Antibody Fv design against the Ig-like domain of endoglucanase C

The target was the Ig-like domain of endoglucanase C from Cellulomonas fimi.

Target sequence: TAPVVTRQPVDATVALGADATFTAEASGVPAPTVRWQVRAGRGWKDVAGATGTTLTVRATARTDGTRYRAVFTNAAGSVESAVVRLTVE

Starting Fv, numbered sequentially along each chain: VH: EVKLEESGGGLVQPGGSLKLSCAASGFDINDYFMSWVRQTPDKRLELVAATSKGGKFTYYPDSVKGRFTISRDRAKNTLYLQMSSLKSEDTAMYYCTRILNPASGGFDYWGQGTLVTVSA VL: DIVMTQSQKFMSTSVGDRVTVTCKASQNIRNHLAWYQQKPGQSPKGLIYSADNRFSGVPDRFIGSGSGTDFTLTISNVQSGDLAEYFCQQDYGLGTTFGAGTKLELK

The two are predicted to dock like this:
């Protein structure tokens, strides 16, 4: 069966220098794989090495305001999570 | 084609000022985290200024804080570095750089550099 | 500040060799490590970001690896054009810092 998101990530607000964590989960048969994406320019790019259900992002001046989504994929299809934002204080 | 072209370097006496420019083409600087990196004569690289999208955060190392100011002209697609109270240790090749993407970091484009020499 | 140490200032090699350039961070920086190549008279050029991902257009004989504090750049089948200086760079901290560089020379 095609993936269905069962846990959506939520926005994070964290202090400069702290880590933010985003978690997403999906059902599906076969069990879907996950990759996380970041909004870059006008498109979405894979976050290197982010293939677990939890994405950790260090809060820096560079990462303030960044937006993420998880993409779950199996042989039956793909589904994207909600888009979430990191806010750095 | 992405290009970064620095200008405004030159010879200046200690205590003097210079304003460096970086003309960008092939992309909108307003969509990217932009920075200035210098290379001193001993070949060491040092970030001297960075500015986030929208200017919410700026970064300066202690070696230049209070003396250097990074800014953008969004209409001209140009990044600036205003330098004041220049010292001999500020002598370097100054490069304008663009960060690949906000999650991954890394400078994917560097200009050709503009030389600043601070000498009595 | 996070200190990036490249313990070898110079490395000698021959065309066709395999060489490994090392970089050590003073604290855990996860995979927030990039490598740059600088040829004489040129600007630095990005090789690797996020420890093991090649920038666009970089040949696959340049291989980044490592995480945490210990990182390597391996160049297989060295070409004459690879004779350059190599710098590592962290982007984990609030400000980025670079290693002092490793110059790759002919034997």
């Amino acid at each position: 069966t095609a993936p269905v998101v069962t846990r959506q990530p939520v926005d994070a607000t964290v202090a400069l220098g702290a880590d933010a964590t985003f978690t997403a989960e999906a059902s599906g048969v076969p069990a879907p794989t996950v990759r996380w994406q970041v909004r870059a320019g006008r498109g979405w790019k894979d976050v290197a090495g982010a293939t677990g259900t939890t994405l950790t992002v260090r809060a820096t001046a560079r990462t303030d305001g960044t937006r993420y989504r998880a993409v779950f994929t199996n042989a039956a299809g793909s589904v994207e999570s909600a888009v979430v934002r990191l806010t750095v204080e | 084609e992405v290009k970064l072209e620095e200008s405004g370097g030159g010879l200046v006496q200690p205590g003097g000022s210079l304003k460096l420019s970086c003309a960008a083409s092939g992309f909108d600087i307003n969509d990217y985290f932009m920075s200035w990196v210098r290379q001193t004569p001993d070949k060491r690289l040092e970030l001297v200024a960075a500015t986030s999208k929208g200017g919410k955060f700026t970064y300066y190392p202690d070696s230049v804080k209070g003396r250097f100011t990074i800014s953008r002209d969004r209409a001209k697609n140009t990044l600036y570095l205003q330098m004041s109270s220049l010292k001999s240790e500020d002598t370097a090749m100054y490069y304008c750089t663009r960060i690949l993407n906000p999650a991954s970091g890394g400078f994917d484009y560097w200009g050709q550099g503009t030389l600043v020499t601070v000498s009595a | 500040d996070i200190v990036m140490t490249q313990s070898q200032k110079f490395m000698s090699t021959s065309v066709g060799d395999r060489v490994t350039v090392t970089c050590k961070a003073s604290q855990n920086i996860r995979n927030h490590l990039a490598w740059y190549q600088q040829k004489p008279g040129q600007s630095p050029k990005g090789l690797i970001y996020s420890a093991d991902n090649r920038f666009s257009g970089v040949p696959d004989r340049f291989i980044g690896s490592g995480s945490g504090t210990d990182f390597t750049l391996t160049i297989s089948n060295v070409q004459s054009g690879d004779l350059a200086e190599y710098f590592c760079q962290q982007d984990y901290g609030l400000g980025t810092t670079f290693g002092a560089g490793t110059k790759l020379e002919l034997k």

All structures and outcomes here came from computed predictions, not from measurements.

Trial 1. When VH L100D was applied to the starting design, contact with the target was predicted to strengthen. The leucine, in CDR-H3, had made no steady contact. The aspartate lay against target K45 and formed a salt bridge with it, while VH P102 gained a contact with target V38. Placing a negative charge beside the lysine probably explained the gain. This design became the running best.

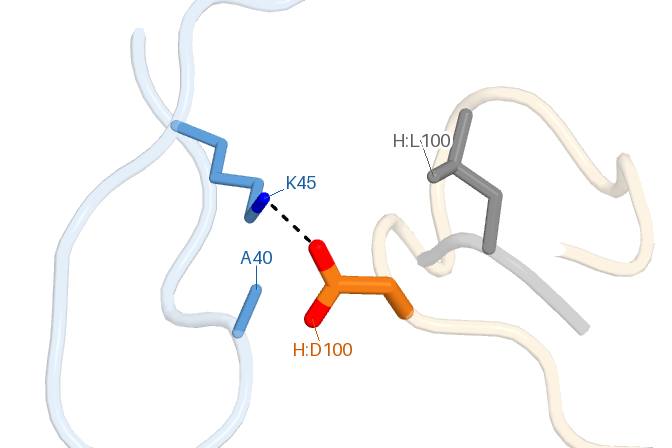
VH L100D with target A40 and K45; in the close-ups, old side chains are gray, new ones orange and target residues blue. The close-ups each come from a single predicted structure, whose polar contacts are dashed; the text goes by what most predictions agree on, which may be fewer bonds.

Trial 2. With VL L94D, predicted affinity stayed about level with the running best. Leucine and aspartate at this CDR-L3 position both rested against target L16, which suggested that the contact did not depend on a hydrophobic side chain. The running best was unchanged.

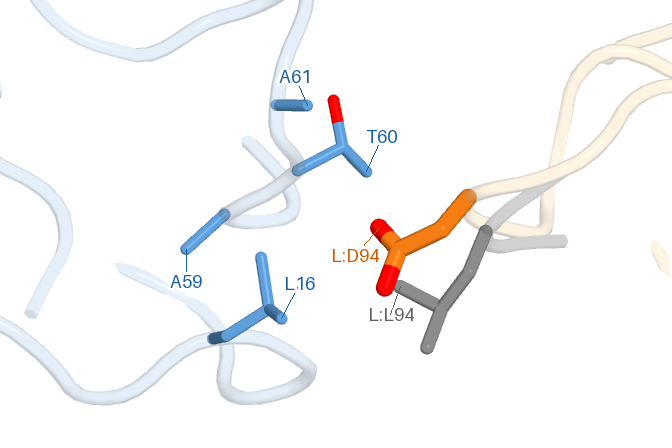
VL L94D with target L16, A59, T60 and A61.

Trial 3. VH F33W + VH I99D came out far worse than the running best in the predictions. In CDR-H1, tryptophan kept the phenylalanine's contacts with target A61 and R62. In CDR-H3, aspartate replaced the isoleucine's packing against R62 with a salt bridge. However, the Fv shifted: VH D100 lost its hold on target K45, VH Y32 left target G41, and VL Y49 formed a hydrogen bond to K45. The new salt bridge apparently did not make up for the rearrangement. Neither mutation was kept.

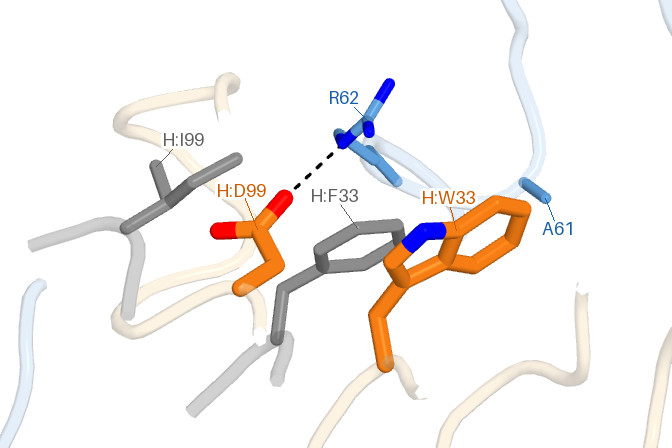
VH F33W + VH I99D with target A61 and R62.

Trial 4. When VH F33Y + VH A103S + VH G106A + VL L94D were applied, predicted binding strengthened. VH Y33 sat against target A61 and R62 as the phenylalanine had, and VH S103 kept the alanine's contact with target V47. VH position 106 made no steady contact before or after, and VL D94 lost the leucine's contact with target L16. These contacts did not explain the improvement, and no single mutation could be credited. All four were carried forward.

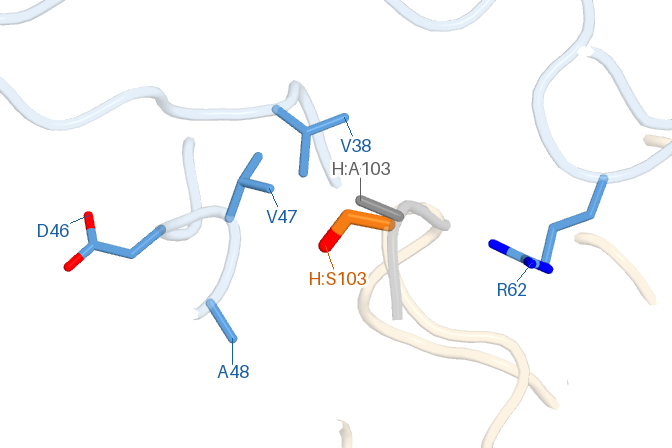
VH A103S with target V38, D46, V47, A48 and R62.

Trial 5. VH I99V + VL Y92F improved predicted affinity over the running best. Valine, one carbon smaller than isoleucine, still lay against target R62. In CDR-L3, phenylalanine lacked the tyrosine's hydroxyl but kept both the packing and the backbone hydrogen bond with target R58. A subtly better fit against the two arginines was possible, but the contacts were unchanged and did not show which mutation mattered. Both joined the running best.

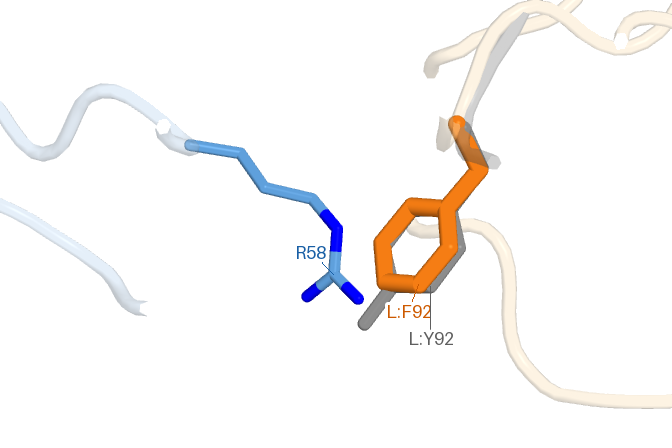
VL Y92F with target R58.

Trial 6. VL F92L was predicted to be about equivalent to the running best. Leucine still leaned on target R58 but lost the backbone hydrogen bond, while VH S52 gained a contact with target A61. An aromatic ring therefore seemed unnecessary here, perhaps because leucine could also cover the nonpolar part of the arginine side chain. VL F92 was retained.

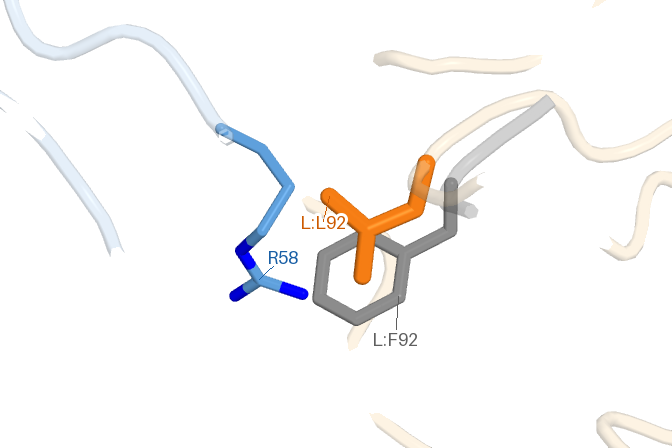
VL F92L with target R58.

Trial 7. When VH N101D + VH S103R + VH S104Y + VL D94V were applied, contact with the target was predicted to weaken. VH N101 had lain against target K45 and hydrogen-bonded to the backbone of D46. Aspartate, which lacks the amide's hydrogen-bond donor, did neither. VL D94, which in the running best touched target T60 and A61 and hydrogen-bonded to the A61 backbone, also lost its contacts on becoming valine. VH R103 kept target V47, reached V57 and bonded to the A48 backbone, whereas VH Y104 only grazed R62, as the serine had. VH P102 exchanged target A40 for packing against R62 and T63. The losses plausibly outweighed the gains, and the set was dropped.

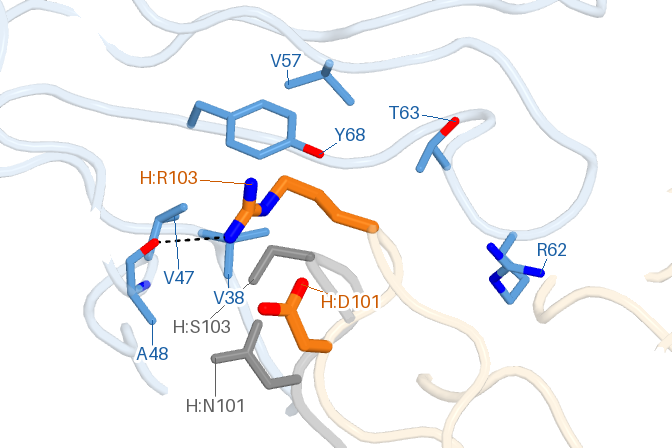
VH S103R + VH N101D with target V38, V47, A48, V57, R62, T63 and Y68.

Trial 8. With VH Y32A + VH P102I + VH S104R + VL R30Y, predicted affinity fell sharply. VH P102 had nestled against target V38, A40 and T66, with a backbone hydrogen bond to R62; isoleucine touched only A40 and K45. VH A32 lost the tyrosine's contact with target G41, and VL Y30 lost the arginine's salt bridge with target D19. The Fv moved, and both VH D100 and VH N101 lost their packing against K45, along with the D100 salt bridge. New contacts, including VH R104 against target T63 and hydrogen bonds from VH K53 to D64 and T66, did not compensate. Losing the proline may have reshaped CDR-H3, though its effect was not isolated. None was kept.

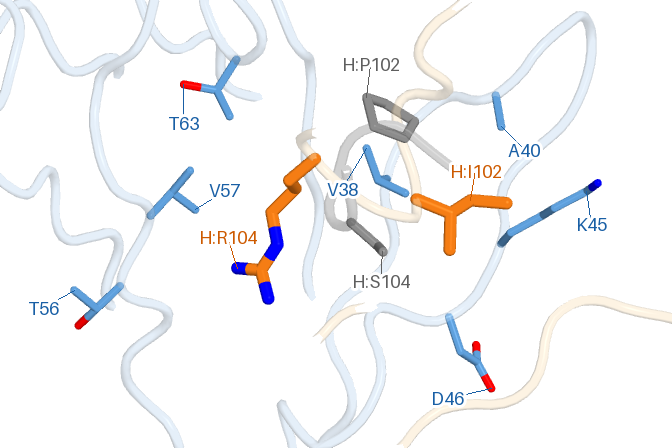
VH P102I + VH S104R with target V38, A40, K45, D46, T56, V57 and T63.

Trial 9. VH D100N + VH N101T + VL G93P + VL D94N fared far worse than the running best in the predictions. The Fv could no longer be placed reliably on the target, so new contacts could not be read. The set removed the charge paired with target K45, the amide that bonded to the D46 backbone and the aspartate beside T60 and A61. It also put a rigid proline where glycine had brushed target R58 and T60. Any of these could have contributed, and all were discarded.

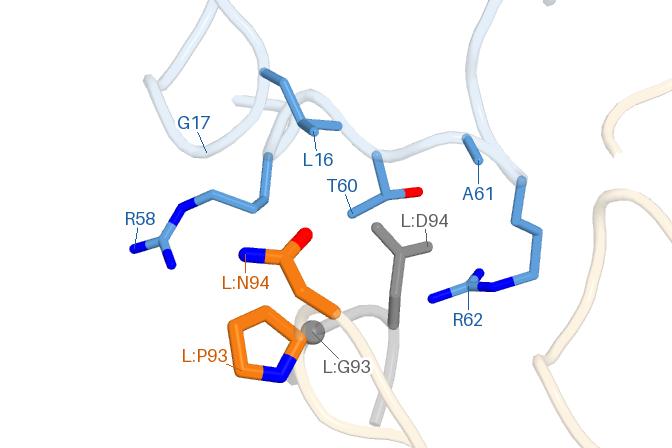
VL D94N + VL G93P with target L16, G17, R58, T60, A61 and R62.

Trial 10. When VL Y49L was applied, predicted binding was essentially unchanged. This framework tyrosine had only skimmed target A48, and leucine made no steady contact, so the position probably contributed little. The running best kept the tyrosine.

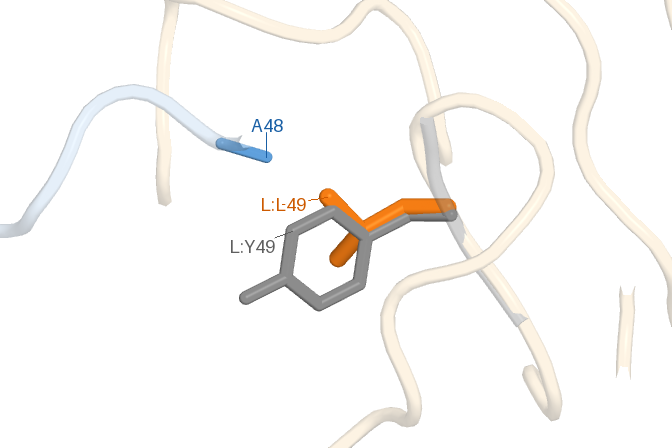
VL Y49L with target A48.

Trial 11. VL S50W worsened predicted affinity. The serine, in CDR-L2, had hardly reached target A48, while tryptophan packed against it. The extra contact did not explain the decline, though the large ring may have crowded this edge of the interface. The serine stayed.

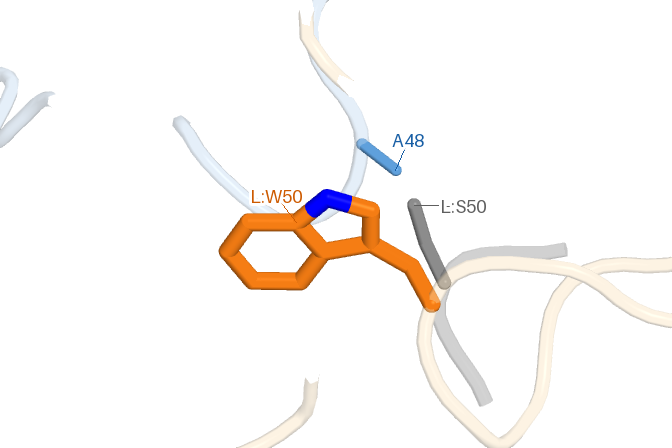
VL S50W with target A48.

Trial 12. VH Y32P + VH P102D + VH S104E + VL S50M was predicted to be far worse than the running best. VH D102 gave up the proline's contacts and formed a salt bridge with target K45, while VH D100 lost its own. VH P32 lost target G41, and neither VH E104 nor VL M50 made a steady contact. The Fv changed position, pulling VH V99 off target R62, although VL G93 gained a backbone hydrogen bond to that arginine and VH S52 and F57 picked up target A61 and E89, respectively. The added acid seemed to displace an existing salt bridge at the cost of nonpolar packing. The set was not kept.

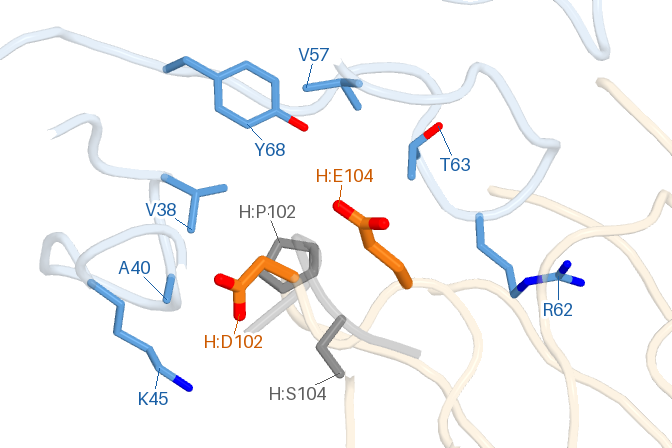
VH P102D + VH S104E with target V38, A40, K45, V57, R62, T63 and Y68.

Trial 13. When VH G105R was applied, predicted binding weakened greatly, and no dependable placement of the Fv remained. The CDR-H3 glycine had made only slight contact with target R62. Arginine could have brought too much bulk, repelled R62 or disturbed a loop shape that needed glycine. Whatever the cause, a position with little direct contact proved highly sensitive, and the glycine stayed.

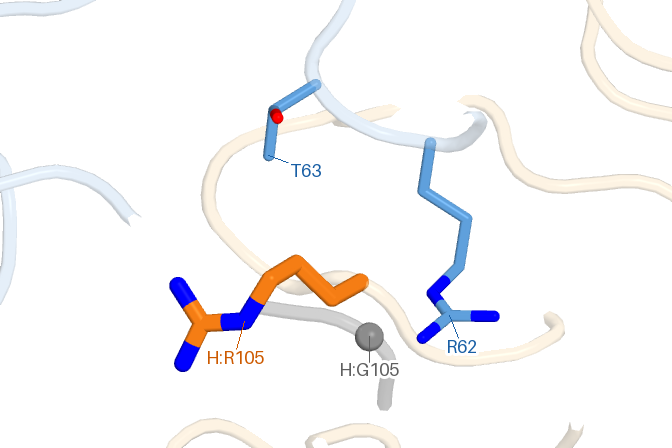
VH G105R with target R62 and T63.

Trial 14. With VH S104N + VL D94W, predicted affinity declined. VH N104 remained at the fringe of target R62, like the serine. VL W94 lay against target L16 and A61 but lost the aspartate's contact with T60 and its hydrogen bond to the A61 backbone. That exchange was the more visible candidate for the decline, although it was not tested alone. Neither mutation was carried forward.

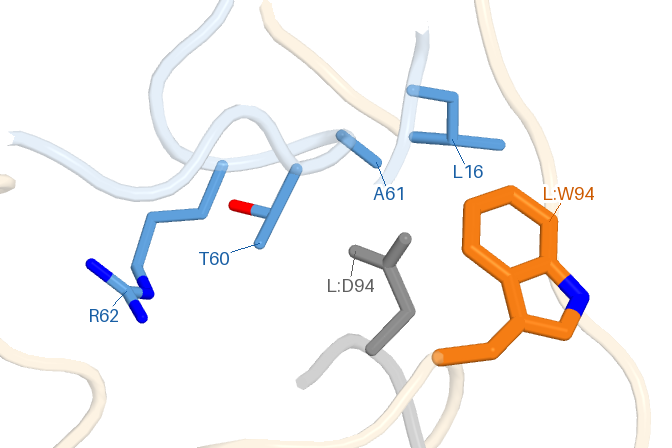
VL D94W with target L16, T60, A61 and R62.

Trial 15. VH Y33W + VH D100Q + VL G93S + VL D94S came out far below the running best in the predictions. The binding position was too uncertain to assign contacts. As in trial 9, the set neutralized both the aspartate paired with target K45 and the one beside T60 and A61, and replaced the neighboring VL glycine. It also enlarged the ring against target A61 and R62. These effects could not be separated, and the running best stood.

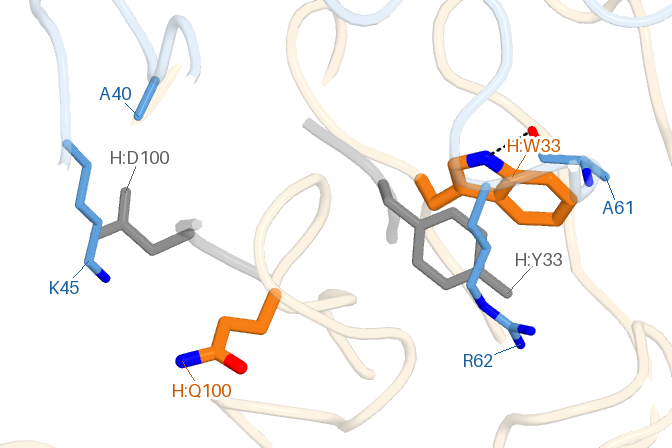
VH Y33W + VH D100Q with target A40, K45, A61 and R62.

Trial 16. When VH Y33W + VH S103D + VL D91E + VL D94T were applied, contact with the target was predicted to weaken markedly. VH W33 kept target A61 and R62. VH D103 left target V47 for V38 and a hydrogen bond to Y68, and VL E91 added a salt bridge to its backbone bond with R62. However, VL T94 made no steady contact, and VH N101 lost its bond to the target D46 backbone. VH D100 stopped packing against K45 and bonded to the G41 backbone. As in trial 3, a new salt bridge to R62 came with disruption around K45, which may have cost more. All four were dropped.

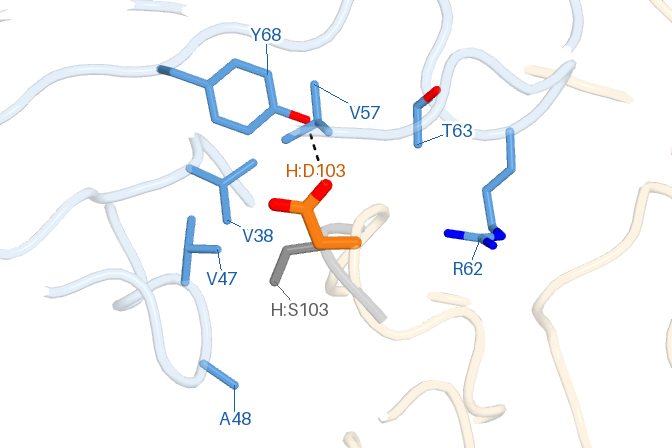
VH S103D with target V38, V47, A48, V57, R62, T63 and Y68.

Trial 17. VH Y33H worsened predicted affinity. Histidine still touched target A61 and R62, and VH S52 gained a contact with A61, so the contacts alone did not account for the loss. The smaller, more polar ring may have covered this patch less well. The tyrosine was retained.

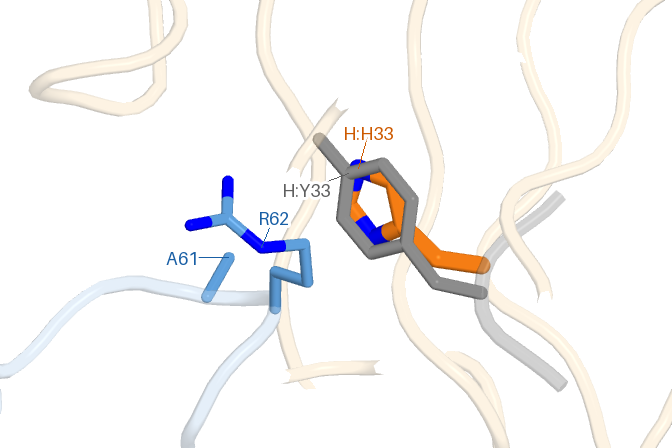
VH Y33H with target A61 and R62.

The best design overall came from trial 5 and carried VH F33Y + VH I99V + VH L100D + VH A103S + VH G106A + VL Y92F + VL L94D. It was predicted to bind far better than the start, with a confidently modelled interface.

Final Fv: VH: EVKLEESGGGLVQPGGSLKLSCAASGFDINDYYMSWVRQTPDKRLELVAATSKGGKFTYYPDSVKGRFTISRDRAKNTLYLQMSSLKSEDTAMYYCTRVDNPSSGAFDYWGQGTLVTVSA VL: DIVMTQSQKFMSTSVGDRVTVTCKASQNIRNHLAWYQQKPGQSPKGLIYSADNRFSGVPDRFIGSGSGTDFTLTISNVQSGDLAEYFCQQDFGDGTTFGAGTKLELK

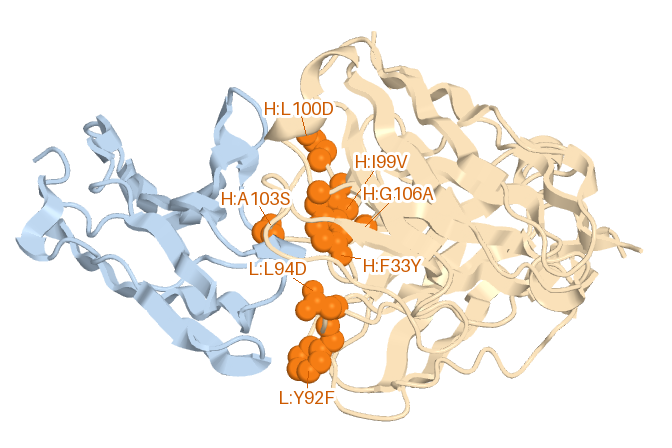
The final complex, with the target pale blue, the Fv pale orange and side chains that differ from the start shown as orange spheres.

The predictions favored an Fv that gripped both target K45 and the helical patch around A61 and R62. At K45, they favored aspartate at VH 100, the only improvement traced to a single mutation. Beside it, VH N101 bonded to the target D46 backbone, VH P102 packed against V38, A40 and T66, and a small residue at VH 103 met V47. Around target A61 and R62, they favored tyrosine or phenylalanine at VH 33, valine or isoleucine at VH 99, and backbone hydrogen bonds from VH P102 and VL D91. Target R58 accepted an aromatic ring or leucine at VL 92. VL D94 engaged target T60 and A61, though it had been no better than leucine when tested alone. The final interface also held VH K56 and F57 against target D64 and V88, both untested, along with VL R30 against D19 and VH Y32 against G41.

The predictions argued most directly against arginine at VH 105, tryptophan at VL 50 and histidine at VH 33. Tryptophan at VH 33, replacements for VH P102 and new salt bridges to target R62 appeared only in designs predicted to be far worse, but always alongside other mutations. Extra charge pairs or bulk brought no predicted benefit when the existing CDR-H3 contacts around target K45 were lost.